Designing a minibinder against the RNase NYN domain of human KHNYN

The target is the RNase NYN domain of human KHNYN: LRHIVIDGSNVAMVHGLQHYFSSRGIAIAVQYFWDRGHRDITVFVPQWRFSKDAKVRESHFLQKLYSLSLLSLTPSRVMDGKRISSYDDRFMVKLAEETDGIIVSNDQFRDLAEESEKWMAIIRERLLPFTFVGNLFMVPDDPLGRNGPTLDE

The starting minibinder is: MSPEERFREEFRAGARAQLEITKRVVRTGGAPAIRAARRLLPLFRAFPDLLREFEEELEEQERRLQ

Predicted structure:
């Protein structure tokens, strides 16, 4: 089974309707892949989201994911006021490249795709967008009618 | 500086920052933290010095759990 790389911030904000960081949304996404047999799952979450003032809803879900060895914290340092999200994006694409993995995110990573044709191809082929309907997590499940690999590869 | 050189420099700086966070996490987080950190090893393939530092840290922390 392929490595699943989850963009924790994107998933949490989509579930939180762009108003709050929903830890439950991340847990639901992880459960979806877990129920399908995936065990090689990495969720990237910015380190500052573990601080007391991070405005994370239902943070016990993040603590549970940590205890299951599924979270990796990403740098929250900024250099001259930028780069936090750029680091996460680069990490996710690079990890997917090195592990032949899938990236779960609704971010198109356009800046990275414009910087590298190799990374454009990885993003085009390995990005798995998703939808929430309440607590129901959904991904495209007709891969043969679309170009690119499936979760079952 | 070319775009490729800037990209590589920025990625190395991010990888260093990630390594420093990960070292702090594995020093206090026990086996779960170490398992999560090992999934990140492929990120460091392009920077052998950072990879070696990371592997050494993980091995040390695993020994300390024995």
């Amino acid at each position: 089974l392929r490595h699943i790389v989850i963009d924790g911030s994107n998933v949490a904000m989509v579930h939180g309707l762009q108003h709050y960081f929903s830890s439950r949304g991340i847990a639901i996404a992880v459960q979806y892949f877990w129920d399908r047999g995936h065990r090689d799952i990495t969720v990237f979450v910015p380190q500052w989201r573990f601080s007391k003032d991070a405005k994370v809803r239902e943070s016990h879900f993040l603590q549970k994911l940590y205890s299951l060895s599924l979270l990796s914290l990403t740098p929250s340092r900024v250099m001259d006021g930028k780069r936090i999200s750029s680091y996460d994006d680069r990490f996710m694409v690079k990890l997917a490249e090195e592990t032949d993995g899938i990236i779960v995110s609704n971010d198109q990573f356009r800046d990275l795709a414009e910087e590298s044709e190799k990374w454009m191809a990885i993003i085009r082929e390995r990005l798995l967008p998703f939808t929430f309907v309440g607590n129901l997590f959904m991904v495209p499940d007709d891969p043969l009618g679309r170009n690119g690999p499936t979760l079952d590869e | 500086m070319s775009p490729e050189e800037r990209f590589r420099e920025e990625f190395r700086a991010g990888a260093r920052a990630q390594l420093e966070i990960t070292k702090r996490v594995v020093r206090t987080g026990g086996a779960p933290a170490i398992r999560a950190a090992r999934r990140l090893l492929p990120l460091f393939r392009a920077f052998p010095d950072l990879l070696r530092e990371f592997e050494e840290e993980l091995e040390e922390q695993e020994r300390r759990l024995q």

All structures and binding effects described here are predicted by computation, and none has been measured at the bench.

The first step is A15F, in the binder's first helix, where Ala15 only grazes the target's Phe91. Predicted binding is weaker, and the starting design stays. The variant has no reliably modelled pose, so crowding by the larger ring is only a possible explanation.

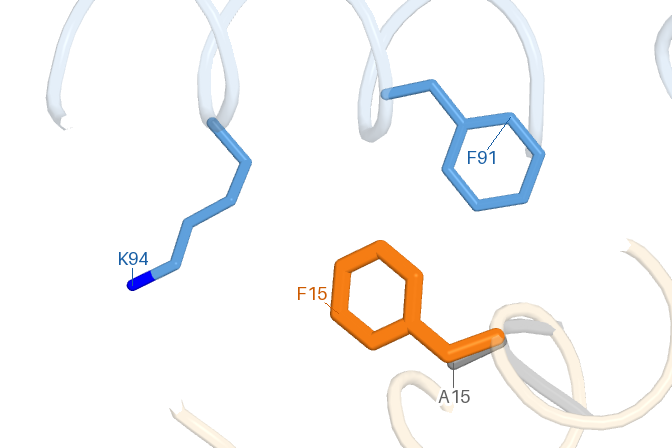
A15F beside target Phe91 and Lys94, with the old side chain in gray, the new one in orange and target residues in blue. These views use one predicted model apiece and draw its polar contacts as dashes; only those that persist from model to model count as bonds in the text.

F11W enlarges a ring on the same helix that rests against target Arg90, Phe91 and Lys94. Predicted affinity is about the same, and Phe11 is kept. Tryptophan retains only the Lys94 contact, so its extra surface seems to go unused.

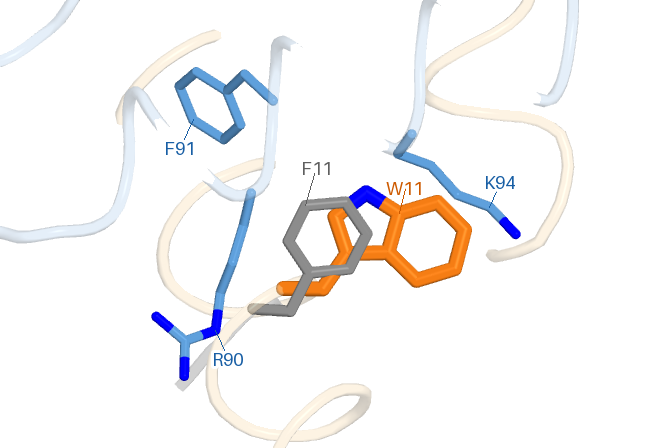
F11W with target Arg90, Phe91 and Lys94.

Q18W replaces a first-helix glutamine that hydrogen-bonds to the backbone of target Leu73 and lies against Pro75 and Phe91. The variant underperforms in silico and is dropped. Its pose is uncertain, but a rigid, bulky ring probably cannot stand in for a slender amide that reaches the target's backbone.

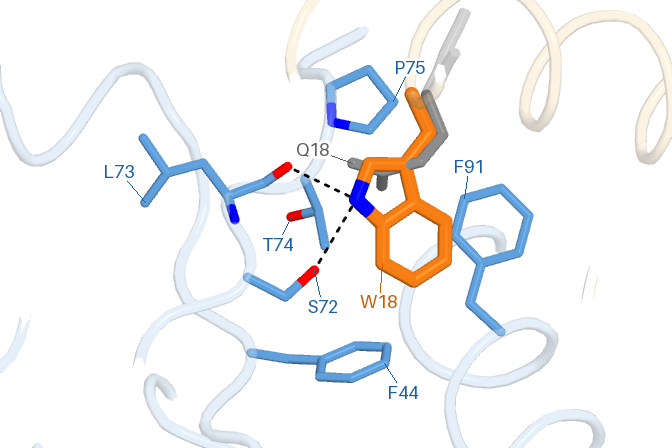
Q18W among target Phe44, Leu73, Pro75 and Phe91.

F7R puts a positive charge early in the first helix, where Phe7 contacts target Arg90, Glu115 and Trp119. Predicted affinity rises sharply, making this the best design so far. Arg7 forms a salt bridge with Glu115, and this pairing appears to outweigh both the lost aromatic packing and the like charge of nearby Arg90.

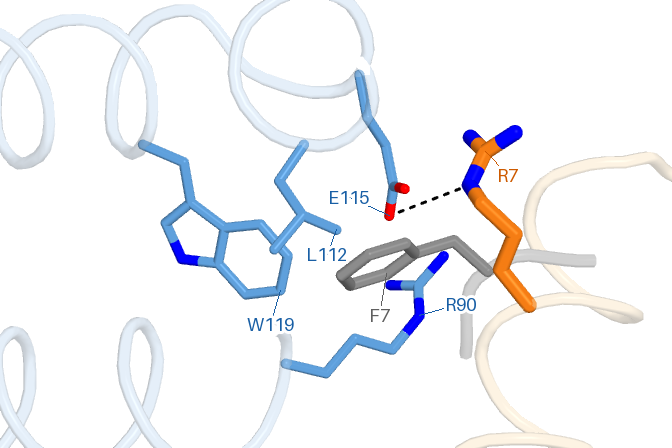
F7R with target Arg90, Glu115 and Trp119.

The next step is G14A+D49S. Binder Gly14 lies at the edge of contact with target Pro75, Tyr87 and Phe91, while Asp49, in the binder's third helix, has no lasting partner on the target. Predicted binding hardly moves, and neither change is kept. Ala14 settles against Tyr87 and Phe91 and Ser49 stays out of contact, suggesting that a methyl group fits at position 14.

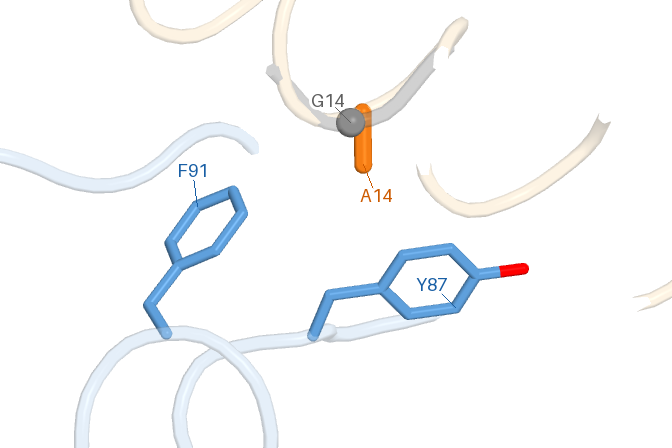
G14A against target Tyr87 and Phe91.

E10D shortens an acidic first-helix side chain that now only brushes target Tyr87. Predicted binding is slightly stronger, and the change is carried forward. Asp10 makes a salt bridge with target Arg77, and binder Arg7 no longer sits close to target Arg90. Either improvement in charge placement could explain the small gain.

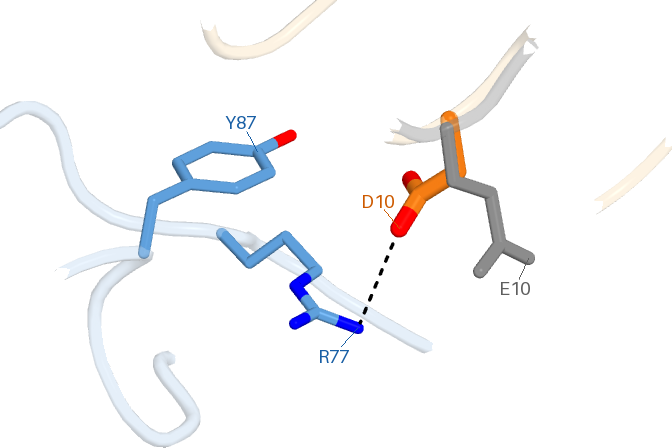
E10D with target Arg77 and Tyr87.

In the second helix, L43I alters the branching of a side chain that leans on target Phe91 and Lys94. The variant ties with the best design so far in silico, so Leu43 remains. Ile43 touches Phe91 and Leu95 on the target, apparently trading one nonpolar contact for a similar one.

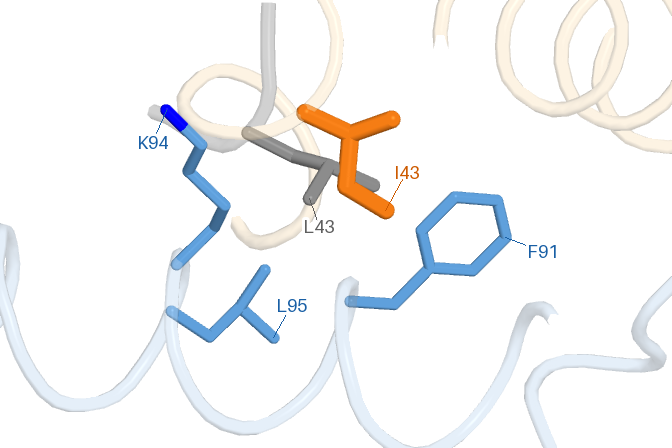
L43I against target Phe91, Lys94 and Leu95.

Q18Y again replaces the glutamine that bonds to the backbone of target Leu73 and touches Pro75 and Phe91. Predicted affinity falls steeply, and Gln18 stays. Tyrosine contacts target Phe44, Leu73, Thr74, Pro75 and Phe91 and hydrogen-bonds to Ser72. However, the backbone bond is gone, as is the salt bridge from binder Arg39 to target Asp40. Together with Q18W, this suggests that a ring here disturbs the fit more than its added contacts repay.

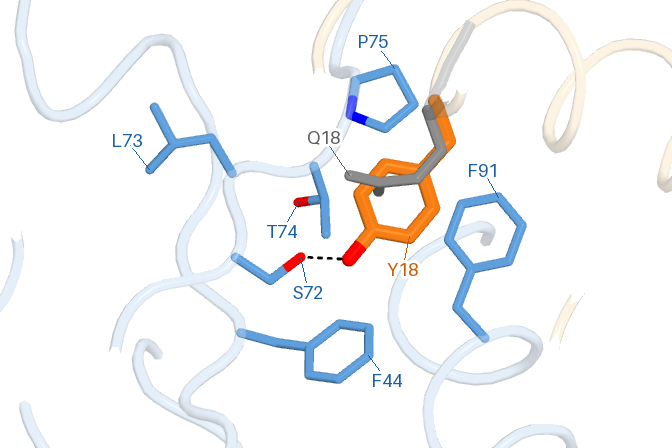
Q18Y among target Phe44, Ser72, Leu73, Thr74, Pro75 and Phe91.

G14Y+R39Y changes both interface helices. Binder Gly14 skims target Pro75, Tyr87 and Phe91, while binder Arg39 pairs with target Asp40 and bonds to the backbone of the target's own Arg39. The pair underperforms by a wide margin in silico and is set aside. No dependable pose emerges, and this step alone cannot divide the blame.

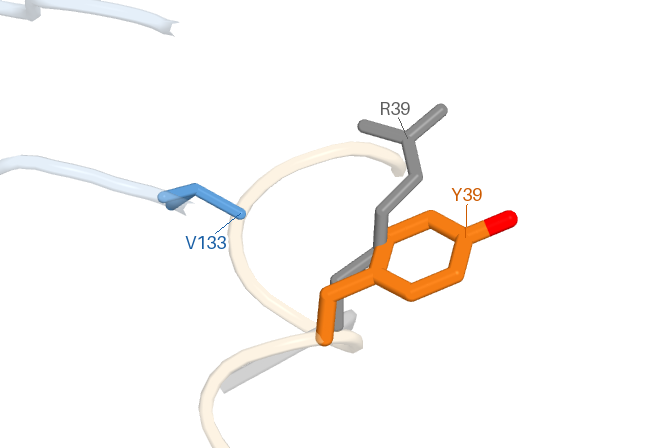
R39Y near target Val133, with the old binder laid onto the new pose.

G14Y is then made alone, at the same lightly touching glycine. Predicted binding is much weaker, so Gly14 is retained. Tyr14 reaches target Pro75, Ile84, Tyr87 and Phe91 and hydrogen-bonds to Asp88, but binder Arg7, Phe11 and Pro42 each lose some packing. The ring probably wedges the binder out of position at a site with room for only a small residue.

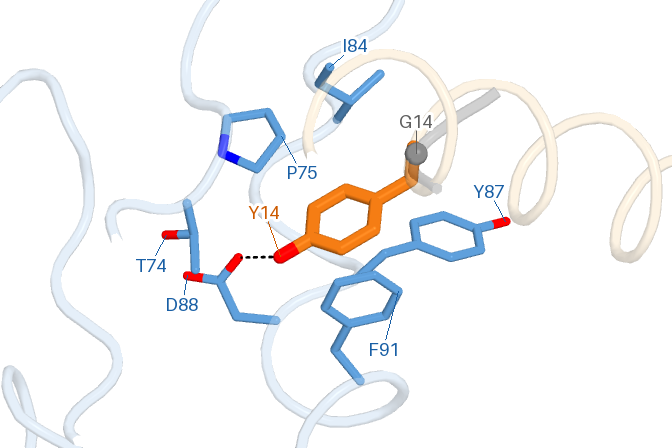
G14Y among target Pro75, Ile84, Tyr87, Asp88 and Phe91.

V25S places a small polar residue late in the first helix, where Val25 makes only glancing contact with target Tyr66. It outperforms the best design so far in silico and is adopted. Ser25 has no steady target contact, and although binder Gln18 now touches target Thr74, the contacts do not clearly explain the gain.

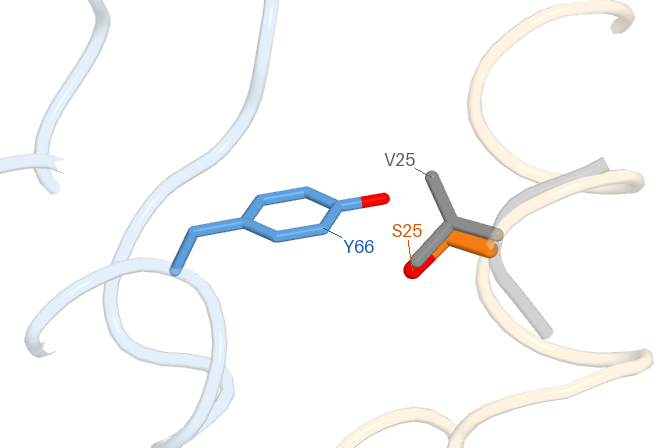
V25S near target Tyr66.

P48L changes a third-helix proline that has no consistent contact with the target. Predicted affinity falls, and the proline is kept. Leu48 also stays off the target, while binder Asp10 switches its salt bridge from target Arg77 to Arg83. The effect is presumably indirect, perhaps through the way proline shapes the binder's backbone.

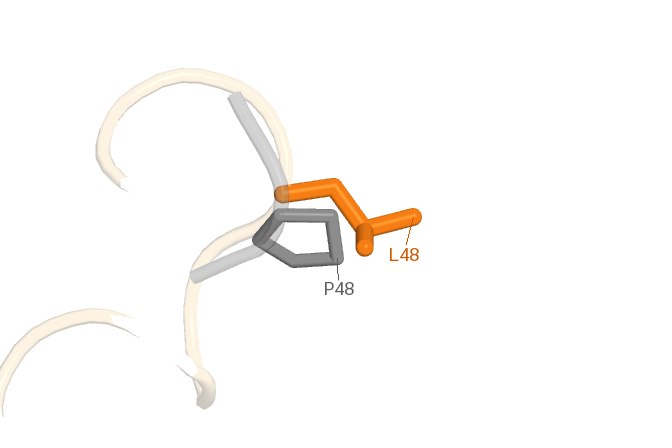
P48L, with no target residue close enough to be drawn.

In A15L+A33Q, binder Ala15 scarcely reaches target Phe91, and Ala33, in the second helix, bonds through its backbone to target Ser69. Predicted binding is stronger, and both changes go forward. Leu15 packs against Phe91, while Gln33 lies against target Tyr66 and hydrogen-bonds to its backbone. Binder Pro32 and Arg35 also gain packing around Ser69. Either change could be responsible, and flexible leucine may fit at position 15 where the earlier phenylalanine does not.

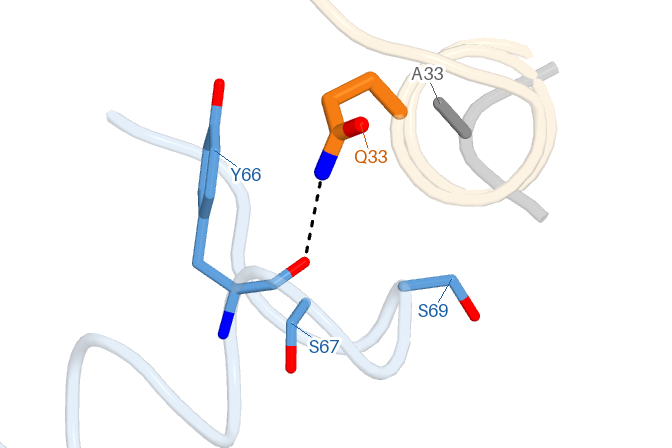
A33Q with target Tyr66, Ser67 and Ser69.

A36H+R39V alters the middle of the second helix. Binder Ala36 sits against target Ser69, and binder Arg39 pairs with target Asp40 and hydrogen-bonds to Ile41 and Ser69. The variant underperforms in silico, and neither change is retained. His36 gains hydrogen bonds to target Ser69, Leu71 and Ser72, but Val39 hardly reaches the target. Losing the arginine's polar network is a plausible cause, though the histidine's bulk may also contribute.

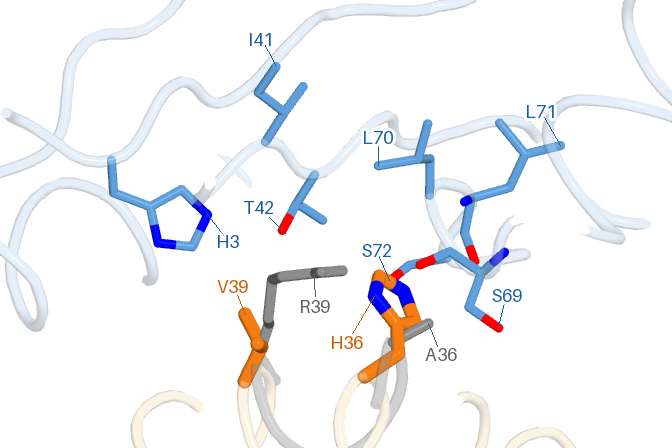
A36H+R39V with target Ile41, Thr42, Ser69, Leu71 and Ser72.

A13V adds bulk to a first-helix alanine that just brushes target Tyr87. Predicted affinity is essentially unchanged, and Ala13 stays. Valine makes the same marginal contact, so this position seems to lie at the rim of the interface.

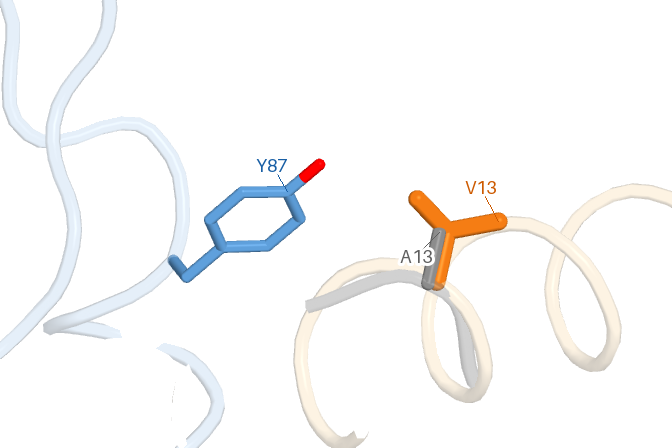
A13V near target Tyr87.

S25V restores valine where binder Ser25 now hydrogen-bonds to target Tyr66. Predicted binding holds level, and serine is kept. Val25 packs against Tyr66, possibly making up for the lost bond. The earlier advantage of serine therefore seems to depend on the rest of the design, which now includes Leu15 and Gln33.

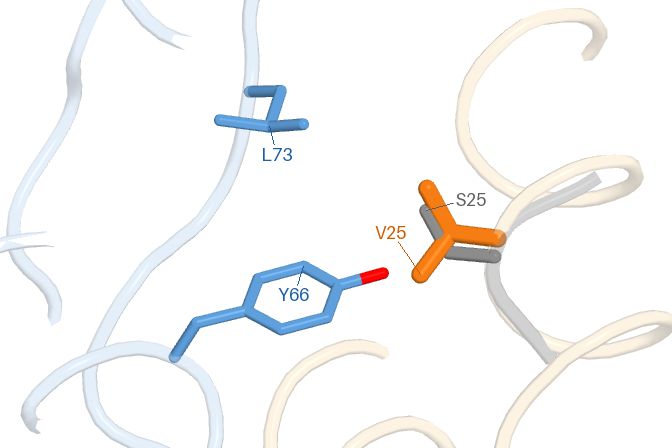
S25V with target Tyr66 and Leu73.

P32N replaces a proline early in the second helix that rests on target Ser67 and Ser69. The two designs perform alike in silico, and Pro32 remains. Asn32 still touches Ser69 and bonds to the backbone of Ser67, apparently an even exchange.

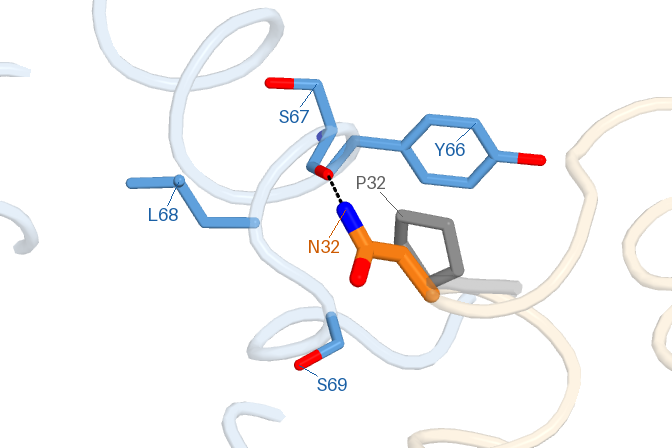
P32N with target Tyr66, Ser67, Leu68 and Ser69.

The best design overall carries F7R+E10D+A15L+V25S+A33Q, has a confidently modelled interface and far outperforms the start in silico. Its sequence is: MSPEERRREDFRAGLRAQLEITKRSVRTGGAPQIRAARRLLPLFRAFPDLLREFEEELEEQERRLQ

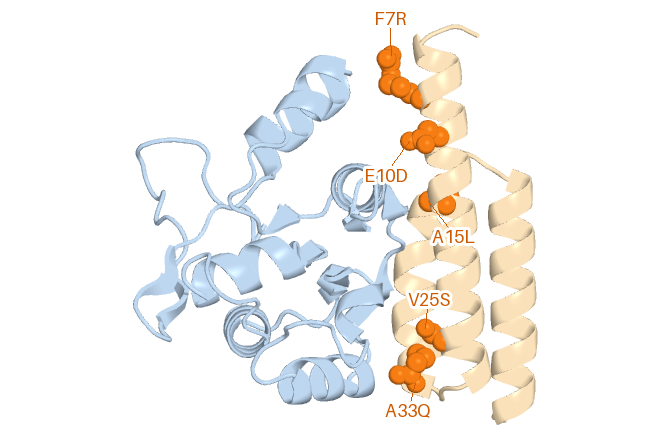
The whole final complex, with the target in pale blue, the binder in pale orange and side chains that differ from the start as orange spheres.

The predictions favor a binder that lays two helices across this target, with a nonpolar center flanked by matched charges. Binder Phe11, Leu15 and Leu43 cover target Phe91, binder Ala17 and Ile21 cover target Pro75, and binder Leu40 and Pro42 meet target Phe44 and Leu95, respectively. The clearest predicted gain comes from arginine at position 7, facing target Glu115, with a slight one from aspartate at 10, facing target Arg77. Binder Arg39 and Arg45 complete the charge pairing with target Asp40 and Glu98. Positions 17, 21, 40, 42 and 45 are never varied, so their roles rest on modelled contacts alone.

The predictions also favor slim polar side chains that reach the target's backbone, above all the binder's Gln18. Its Gln33 and Arg39 play a similar part, though the evidence for them, as for Leu15, comes only from paired changes. Position 14 is best kept small, and proline is preferred to leucine at 48, while positions 11, 13, 32 and 43, and 25 in the final design, tolerate the alternatives tried. The changes to avoid are aromatic rings at 14, 15 and 18, and probably the removal of binder Arg39. On this surface, extra local contacts do not appear to raise predicted affinity when they displace the interactions around them.